A tyrosine on one of the target's strands sat in the middle of the site, flanked by hydrophobic side chains, with an acidic loop nearby. The target was the intracellular proteinase inhibitor from Bacillaceae, or possibly one domain of it.

Target sequence: MLPLIFSCLFMFSSFSSMTGEILHYLNSGEEATLINETFRVMQVNGENGKYVVTGESRTKNGHFYYVVEDGHNELVSEKQVHTKAVFPSWSTFRLEVNIPERDLPENGAVILYLFERNKEGQIINGLPVKLETIQQS

Starting design, a 65-residue minibinder: NKEEREREKQRIIAILESIRSIAEQQVQEQIAIGSDISAIITEILQDIIFPLNHMIFLLRKNPVQ

Predicted structure:
């Protein structure tokens, strides 16, 4: 009973966080800035597998991680990024993402996930960043 | 127990993937139609697919327990 209840609460909490991220994305009206407690994405540039993402982070432990996916395939395996400042101080980051053209989806979104991990290895403070929507017409 | 939680996680992922697949199929059909209304429907469908991708990512990348 209790483990099932915790699982439901966890799913509800994740759903609530996702809802807030969707509303923020829709309300921005701009592609340039996405934020949460840990990340501020200032600029996303690039196309066709070559992207540059700039922003600021304030990590608790002096590092964050990122992955790039298209929802079906992992395009860039998890990488660690070290930061010079820790919470509450913001530090800048610049990520260069390179994906071979043959690995790109024919149709779909290329999504960068920025996140921290707690000591249990759970993803916290995740921020999804759409790098490109690819559509073959 | 851990095995039961893992099976529940996989079941949730399968449900989310099924919903995503339906939405993705609809995007392809709307692109083929190519009307102004189809473009609006495609945008709405992408706004559904994006959070589904995020939820599936979190479920797959977080360890059980």
């Amino acid at each position: 009973m209790l483990p099932l209840i915790f699982s439901c609460l966890f799913m509800f909490s994740s759903f609530s966080s996702m809802t807030g991220e969707i509303l923020h994305y829709l309300n921005s009206g701009e592609e340039a800035t996405l934020i949460n407690e840990t990340f501020r994405v200032m600029q996303v540039n690039g196309e066709n597998g070559k992207y540059v993402v700039t922003g600021e982070s304030r990590t608790k432990n002096g590092h964050f991680y990122y992955v790039v996916e298209d929802g079906h395939n992992e395009l860039v395996s998890e990488k660690q990024v070290h930061t010079k400042a820790v919470f509450p101080s913001w530090s800048t980051f610049r990520l260069e993402v390179n994906i071979p053209e043959r690995d790109l989806p024919e149709n779909g979104a290329v999504i960068l996930y920025l996140f921290e991990r707690n000591k249990e290895g759970q993803i916290i403070n995740g921020l999804p960043v759409k790098l490109e929507t690819i559509q073959q017409s | 127990n851990k095995e039961e939680r893992e099976r529940e996680k996989q079941r949730i992922i399968a449900i989310l993937e099924s919903i995503r697949s339906i939405a993705e199929q609809q995007v392809q059909e709307q692109i083929a139609i190519g009307s102004d209304i189809s473009a609006i429907i495609t945008e709405i469908l992408q706004d559904i697919i994006f959070p589904l991708n995020h939820m599936i990512f979190l479920l797959r990348k977080n360890p059980v327990q």

All structures and binding outcomes here were predicted in silico, and none was measured.

That tyrosine, target Y113, met N53, H54 and F57 on the binder's second helix. The binder's first helix reached target G71, H72 and Q135, and its C-terminal loop lay along target G121, Q122 and I123.

## Design 1: R11E and Q46R

The edits were R11E in the binder's first helix and Q46R in its second, where neither original residue had a steady contact with the target. With both, the binder was expected to bind more tightly than the start, and it became the best design so far.

R46 packed against target T133 and hydrogen-bonded to Q135, while E11 stayed free. The longer reach of arginine probably explained the gain, although the edits were not tested separately.

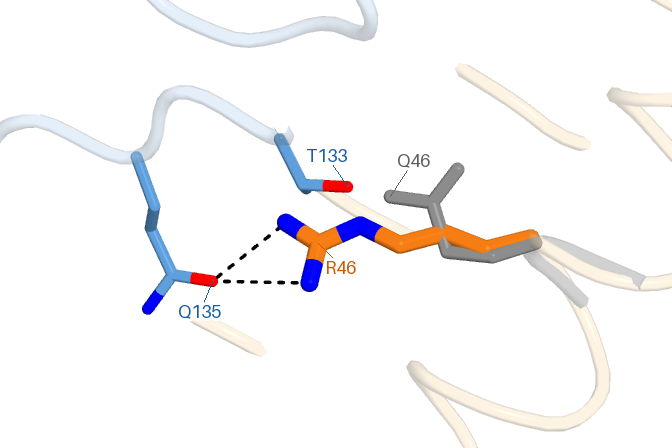
Q46R beside target T133 and Q135, with the old side chain gray, the new one orange and target residues blue. The close-ups each come from a single predicted structure, whose polar contacts are dashed; the text counts only contacts that most of the models share.

## Design 2: N62S

N62S shortened a binder loop residue that rested against target Q122 and I123 and hydrogen-bonded to the I123 backbone. The edit was predicted to be strongly affinity-reducing and was dropped.

The variant could not be placed on the target with confidence, so its contacts were unknown. Serine may have been too short to make the backbone hydrogen bond.

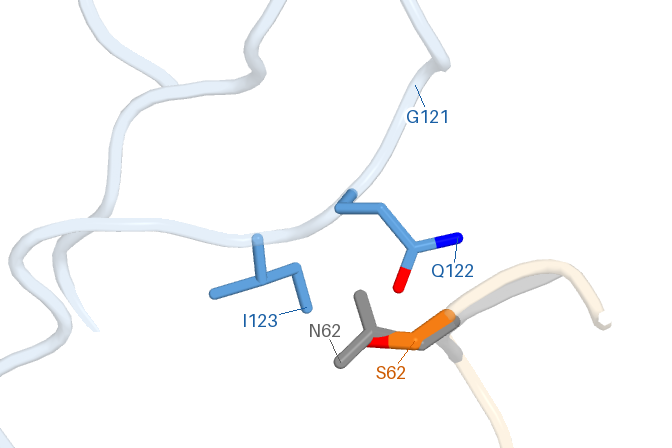
N62S laid onto the earlier design's pose, with target G121, Q122 and I123.

## Design 3: P51V

P51V replaced a second-helix proline that had touched target I22 at the start but had no lasting contact in the best design so far. The computed change in binding was an increase, and the edit was carried forward.

V51 packed against target I22, and binder Q28 gained a hydrogen bond to target Q135. Valine plausibly helped both by offering a branched hydrophobic surface and by restoring the backbone NH that proline denies a helix.

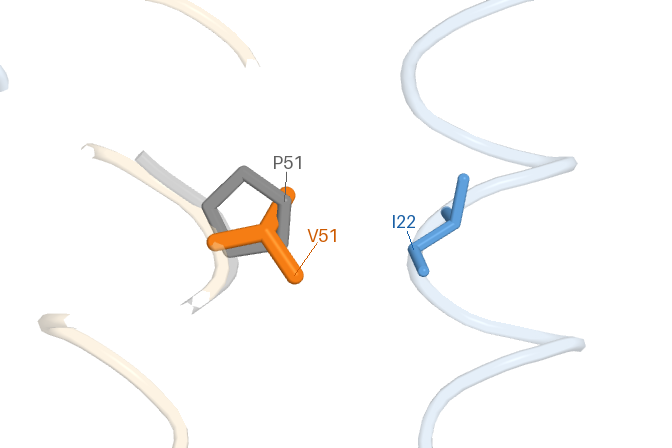
P51V with target I22, the old binder laid onto the new pose.

## Design 4: N62A

N62A removed the amide that lay against target Q122 and I123 and bonded to the I123 backbone. The variant was predicted to show weaker binding than the best design so far, and N62 stayed.

A62 held no steady contact and the pose shifted, parting binder V51 from target I22 and binder M55 from target M18. Together with the serine result, this suggested that the loop depended on asparagine's length and hydrogen bonding.

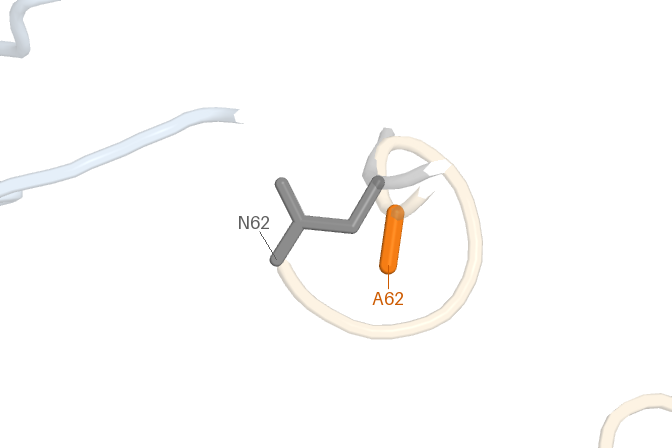
N62A, with the old binder laid onto the new pose and no target residue close enough to draw.

## Design 5: P63K

P63K changed the loop proline that packed against target G121 and Q122 and hydrogen-bonded to Q122 through its own backbone. It was modelled as neutral for binding and was not kept.

K63 retained the backbone bond, which needs no particular side chain, but lost the packing. Binder N62 also stopped packing against target I123, while binder M55 gained target F15, so the changes may have offset one another.

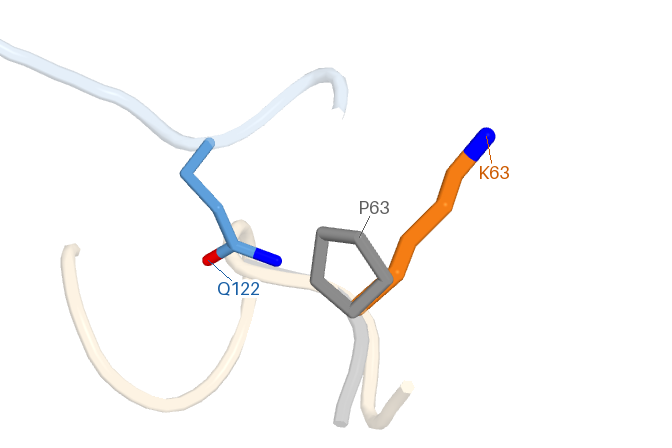
P63K with target Q122, the old binder laid onto the new pose.

## Design 6: Q65D

Q65D altered the binder's last residue, which only grazed target E120 and Q122. The binder was predicted to engage the target much as before, and the edit was set aside.

D65 made no stable contact. So faint an interaction at the chain's end probably left little to lose.

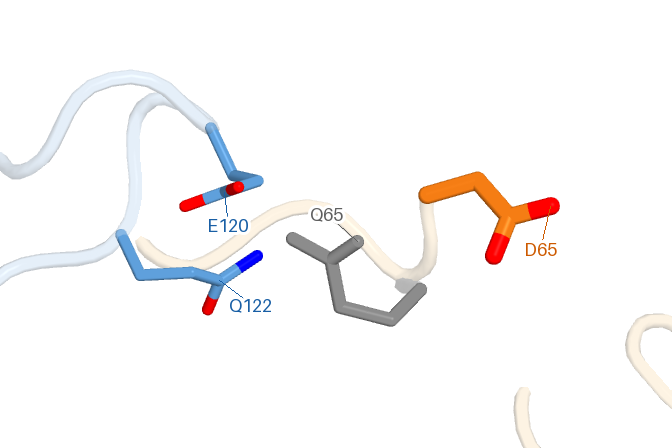
Q65D with target E120 and Q122.

## Design 7: E11Q

E11Q removed the charge from a first-helix residue with no regular partner on the target. With it, the binder was expected to bind about as tightly, and E11 stayed.

Q11 found no partner either, consistent with a position outside the working interface.

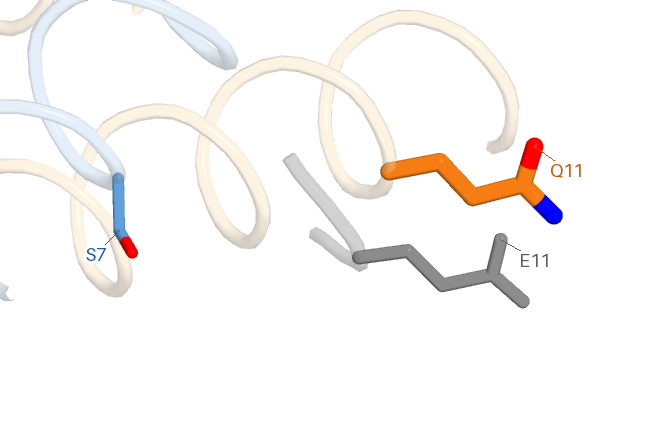
E11Q with target S7.

## Design 8: Q28Y and R46N

Q28Y and R46N changed two binder residues that hydrogen-bonded to target Q135. Q28 also packed against target N107, and R46 against target T133. The pair was computed to be affinity-reducing and was discarded.

Y28 still leaned on target N107, but N46 had no steady contact and the bonds to Q135 were gone. Binder M55 also lost target M18. Losing the polar links to Q135 was the likely cost, though it could not be assigned to either edit alone.

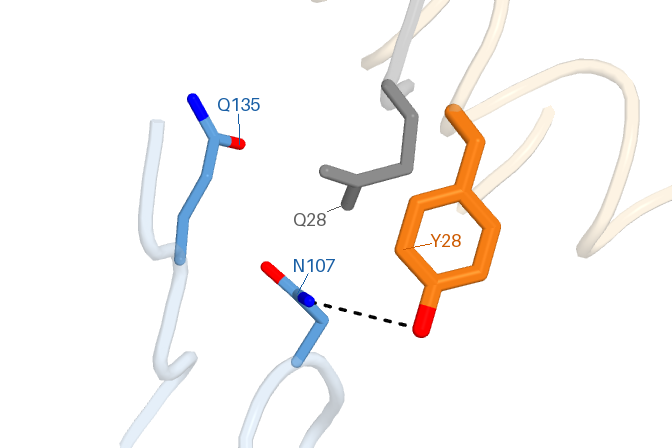
Q28Y with target N107 and Q135.

## Design 9: E4D

E4D shortened an acidic residue near the binder's N-terminus that had no sustained target contact. The predicted change in binding was essentially none, and E4 was retained.

D4 was likewise unengaged. Binder M55 lost its packing against target M18 here too, which suggested that this contact mattered little.

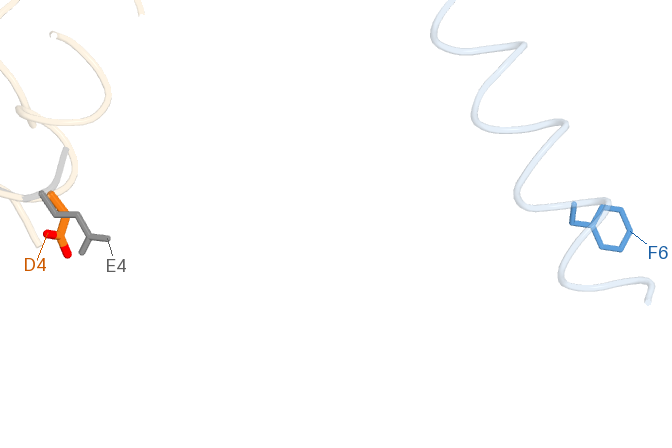
E4D with target F6.

## Design 10: H54F

H54F replaced the second-helix histidine that sat against target Y113 and P128. The variant was predicted to bind more strongly than the best design so far and took its place.

F54 kept those contacts and added target M18 and G126, while binder M55 gave up M18. A larger, nonpolar ring probably suited the surrounding tyrosine, proline and methionine better than histidine, whose nitrogens are costly to bury without hydrogen-bond partners.

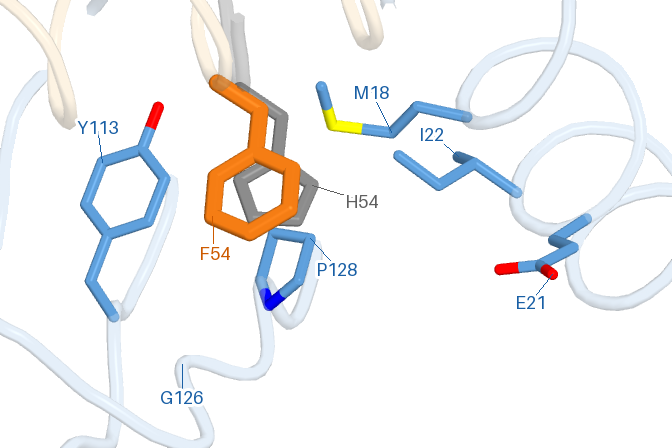
H54F with target M18, E21, I22, Y113, G126 and P128.

## Design 11: I12T

I12T put a small polar residue in place of a first-helix isoleucine that had no steady hold on the target. It was computed to be neutral for binding and was not adopted.

T12 made no lasting contact either. The pose shifted, for reasons the contacts did not explain.

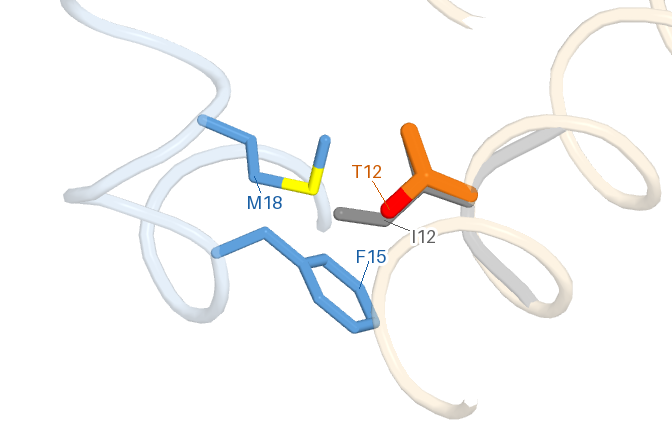
I12T with target F15 and M18, the old binder laid onto the new pose.

## Design 12: D47A

D47A removed a second-helix carboxylate that lay against target L23. The binder was expected to bind as readily as before, and D47 stayed.

A47 touched target Y25 and L26 instead. One peripheral patch of packing seemed to have been traded for another of similar worth.

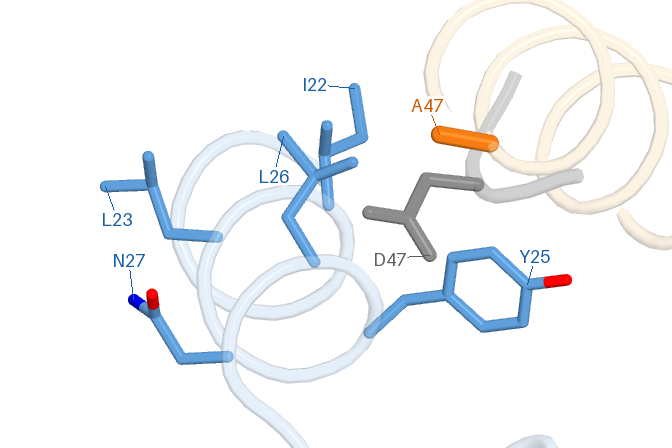
D47A with target I22, L23, Y25, L26 and N27.

## Design 13: Q28F and K61R

Q28F and K61R came together. Binder Q28 had packed against target N107 and bonded to Q135. Binder K61 had a salt bridge with target E74, a backbone hydrogen bond to R117 and packing against I123. With the pair, the binder was expected to bind about as tightly, and neither edit was kept.

F28 lost steady contact, whereas R61 formed salt bridges with target E69 and E74 and packed against V67 and I123, without the R117 bond. Binder M55 picked up target F12. Gains at 61 may have balanced losses at 28, or both may have been minor.

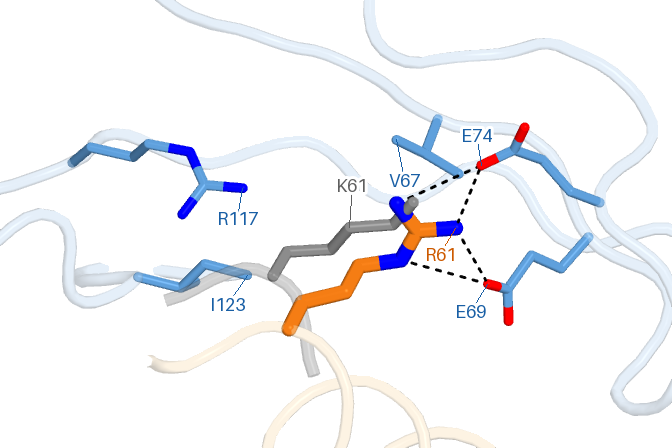
K61R with target V67, E69, E74, R117 and I123.

## Design 14: R20D and F54G

R20D changed the binder arginine that hydrogen-bonded to the backbone of target G71, and F54G changed the ring lying among target M18, Y113, G126 and P128. The prediction marked the pair as affinity-reducing, and it was dropped.

D20 only brushed target G71 and H72, and G54 scarcely reached Y113. The pose shifted, with binder N53 now against target G71. Glycine probably left a hydrophobic gap and loosened the helix, while aspartate could not donate arginine's hydrogen bond. The share of each edit was unresolved.

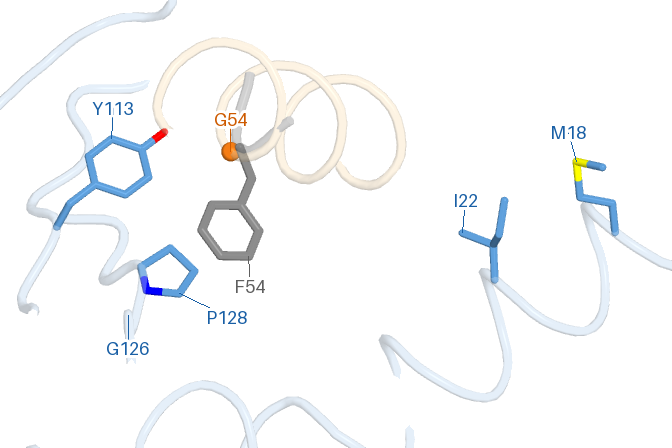
F54G with target M18, I22, Y113, G126 and P128.

## Design 15: E8S and Q65R

E8S replaced a first-helix residue resting on target L4, and Q65R replaced the terminal residue that skimmed target E120 and Q122. The computed change in binding was negligible, and neither was carried forward.

S8 lost target L4, while R65 formed a salt bridge with target E120. An exposed ion pair on a mobile terminus may have been worth little, or may have offset the lost packing.

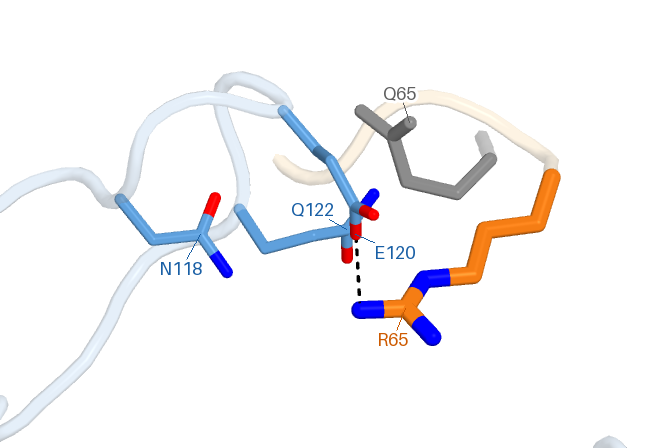
Q65R with target N118, E120 and Q122.

## Design 16: I31V

I31V trimmed the first-helix residue that packed against target Q135. The variant was predicted to bind on par with the best design so far, and I31 stayed.

V31 still reached target Q135, so isoleucine's extra carbon appeared dispensable.

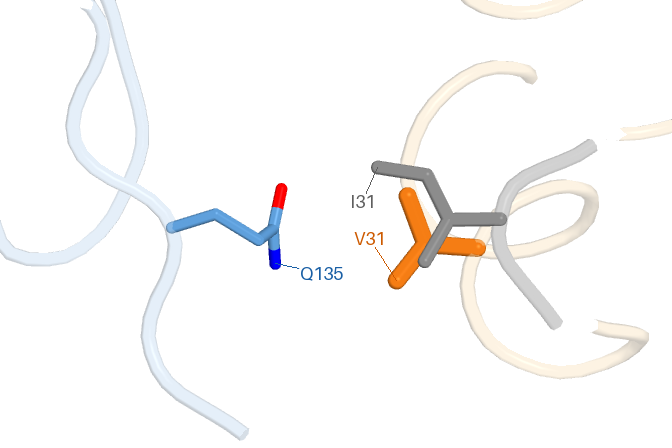
I31V with target Q135.

## Design 17: E11D

E11D shortened binder E11, which still lacked a steady target contact. It was modelled as neutral for binding and was left out.

D11 also stayed free, although the pose shifted. Glutamate, glutamine and aspartate had now behaved alike here, suggesting little preference at this position.

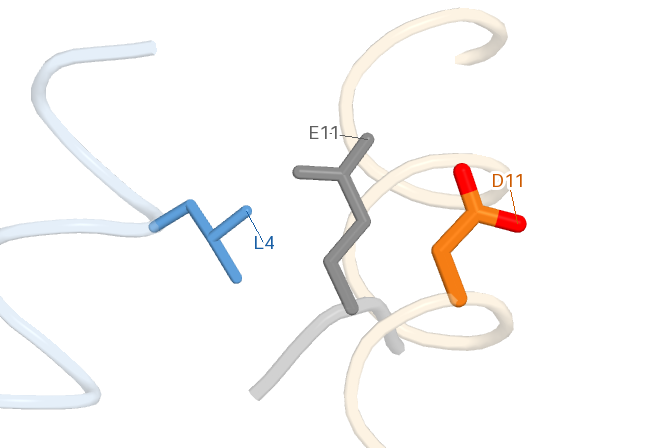
E11D with target L4.

## Design 18: E8L

E8L put a hydrophobic side chain where binder E8 met target L4. The binder was predicted to bind the target much as before, and E8 was retained.

L8 did not hold the contact, despite being a chemical match for another leucine. That edge of the interface probably contributed little.

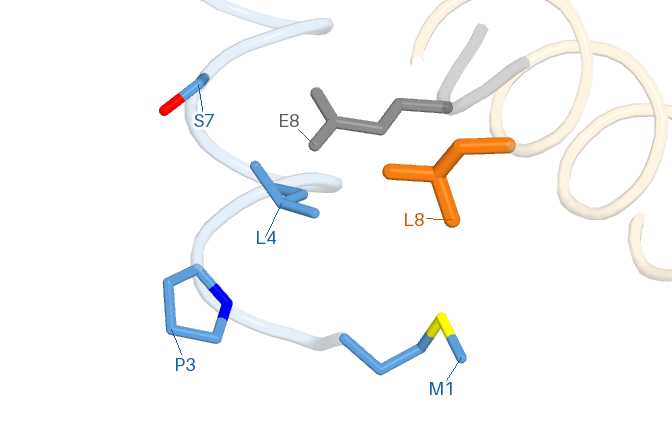
E8L with target M1, P3, L4 and S7.

## Design 19: L59K

L59K added a charge in the binder's second helix, where leucine had no consistent target contact. With it, the binder was expected to bind about as tightly, and the edit was not kept.

K59 found no partner, so this side chain likely lay outside the interface. The contacts did not account for an accompanying shift in pose.

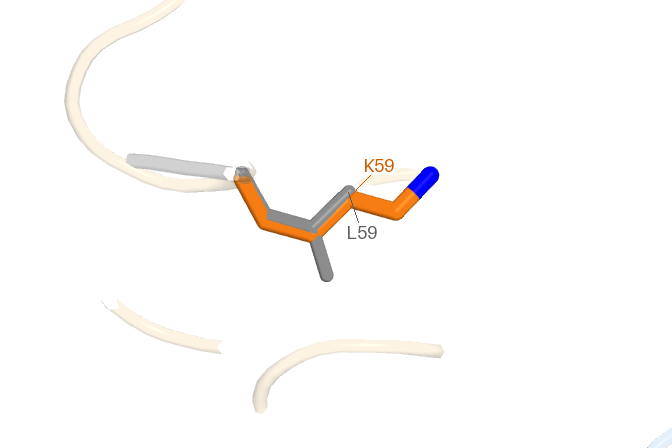
L59K, with the old binder laid onto the new pose and no target residue near enough to draw.

## What the predictions favored

The best design overall was design 10, carrying R11E, Q46R, P51V and H54F. Its predicted binding was far better than that of the start, and its interface was modelled with confidence.

Final sequence: NKEEREREKQEIIAILESIRSIAEQQVQEQIAIGSDISAIITEILRDIIFVLNFMIFLLRKNPVQ

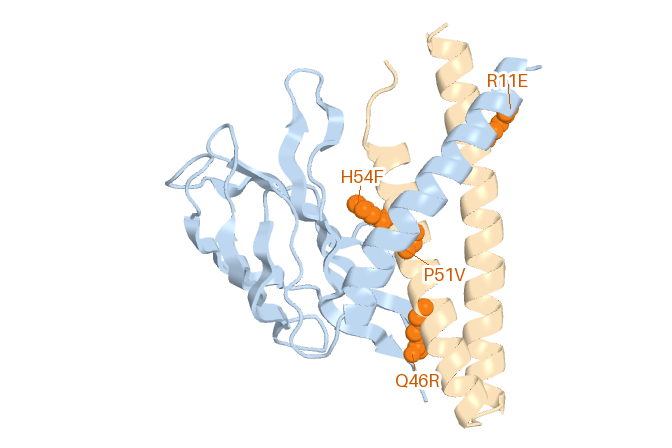
The final complex, with the target pale blue, the binder pale orange and side chains that differ from the start as orange spheres.

The predictions favored a hydrophobic face on the binder's second helix. Single edits supported phenylalanine over histidine at 54, against target M18, Y113 and P128, and valine over proline at 51, which finally rested on target F15 and T19. Binder F50, N53, F57 and L58 completed this face across target I111, Y113, F115 and I123, but they were never edited, so their value was inferred from contacts alone.

Around that core, the predictions favored polar side chains long enough to reach their partners. The clearest was binder N62, bonded to the backbone of target I123. Evidence was less direct, coming only from paired edits, for binder R46 and Q28 at target Q135, binder R20 at target G71, and a positive charge at binder 61 facing target E74. The substitutions tried at binder 4, 8, 11, 12, 31, 47, 59, 63 and 65 made little apparent difference, setting aside R11E, which was never isolated.

The changes to avoid, by these predictions, were shrinking N62 to serine or alanine, giving up the hydrogen bonds from 28 and 46 together, and removing the ring at 54 along with the arginine at 20.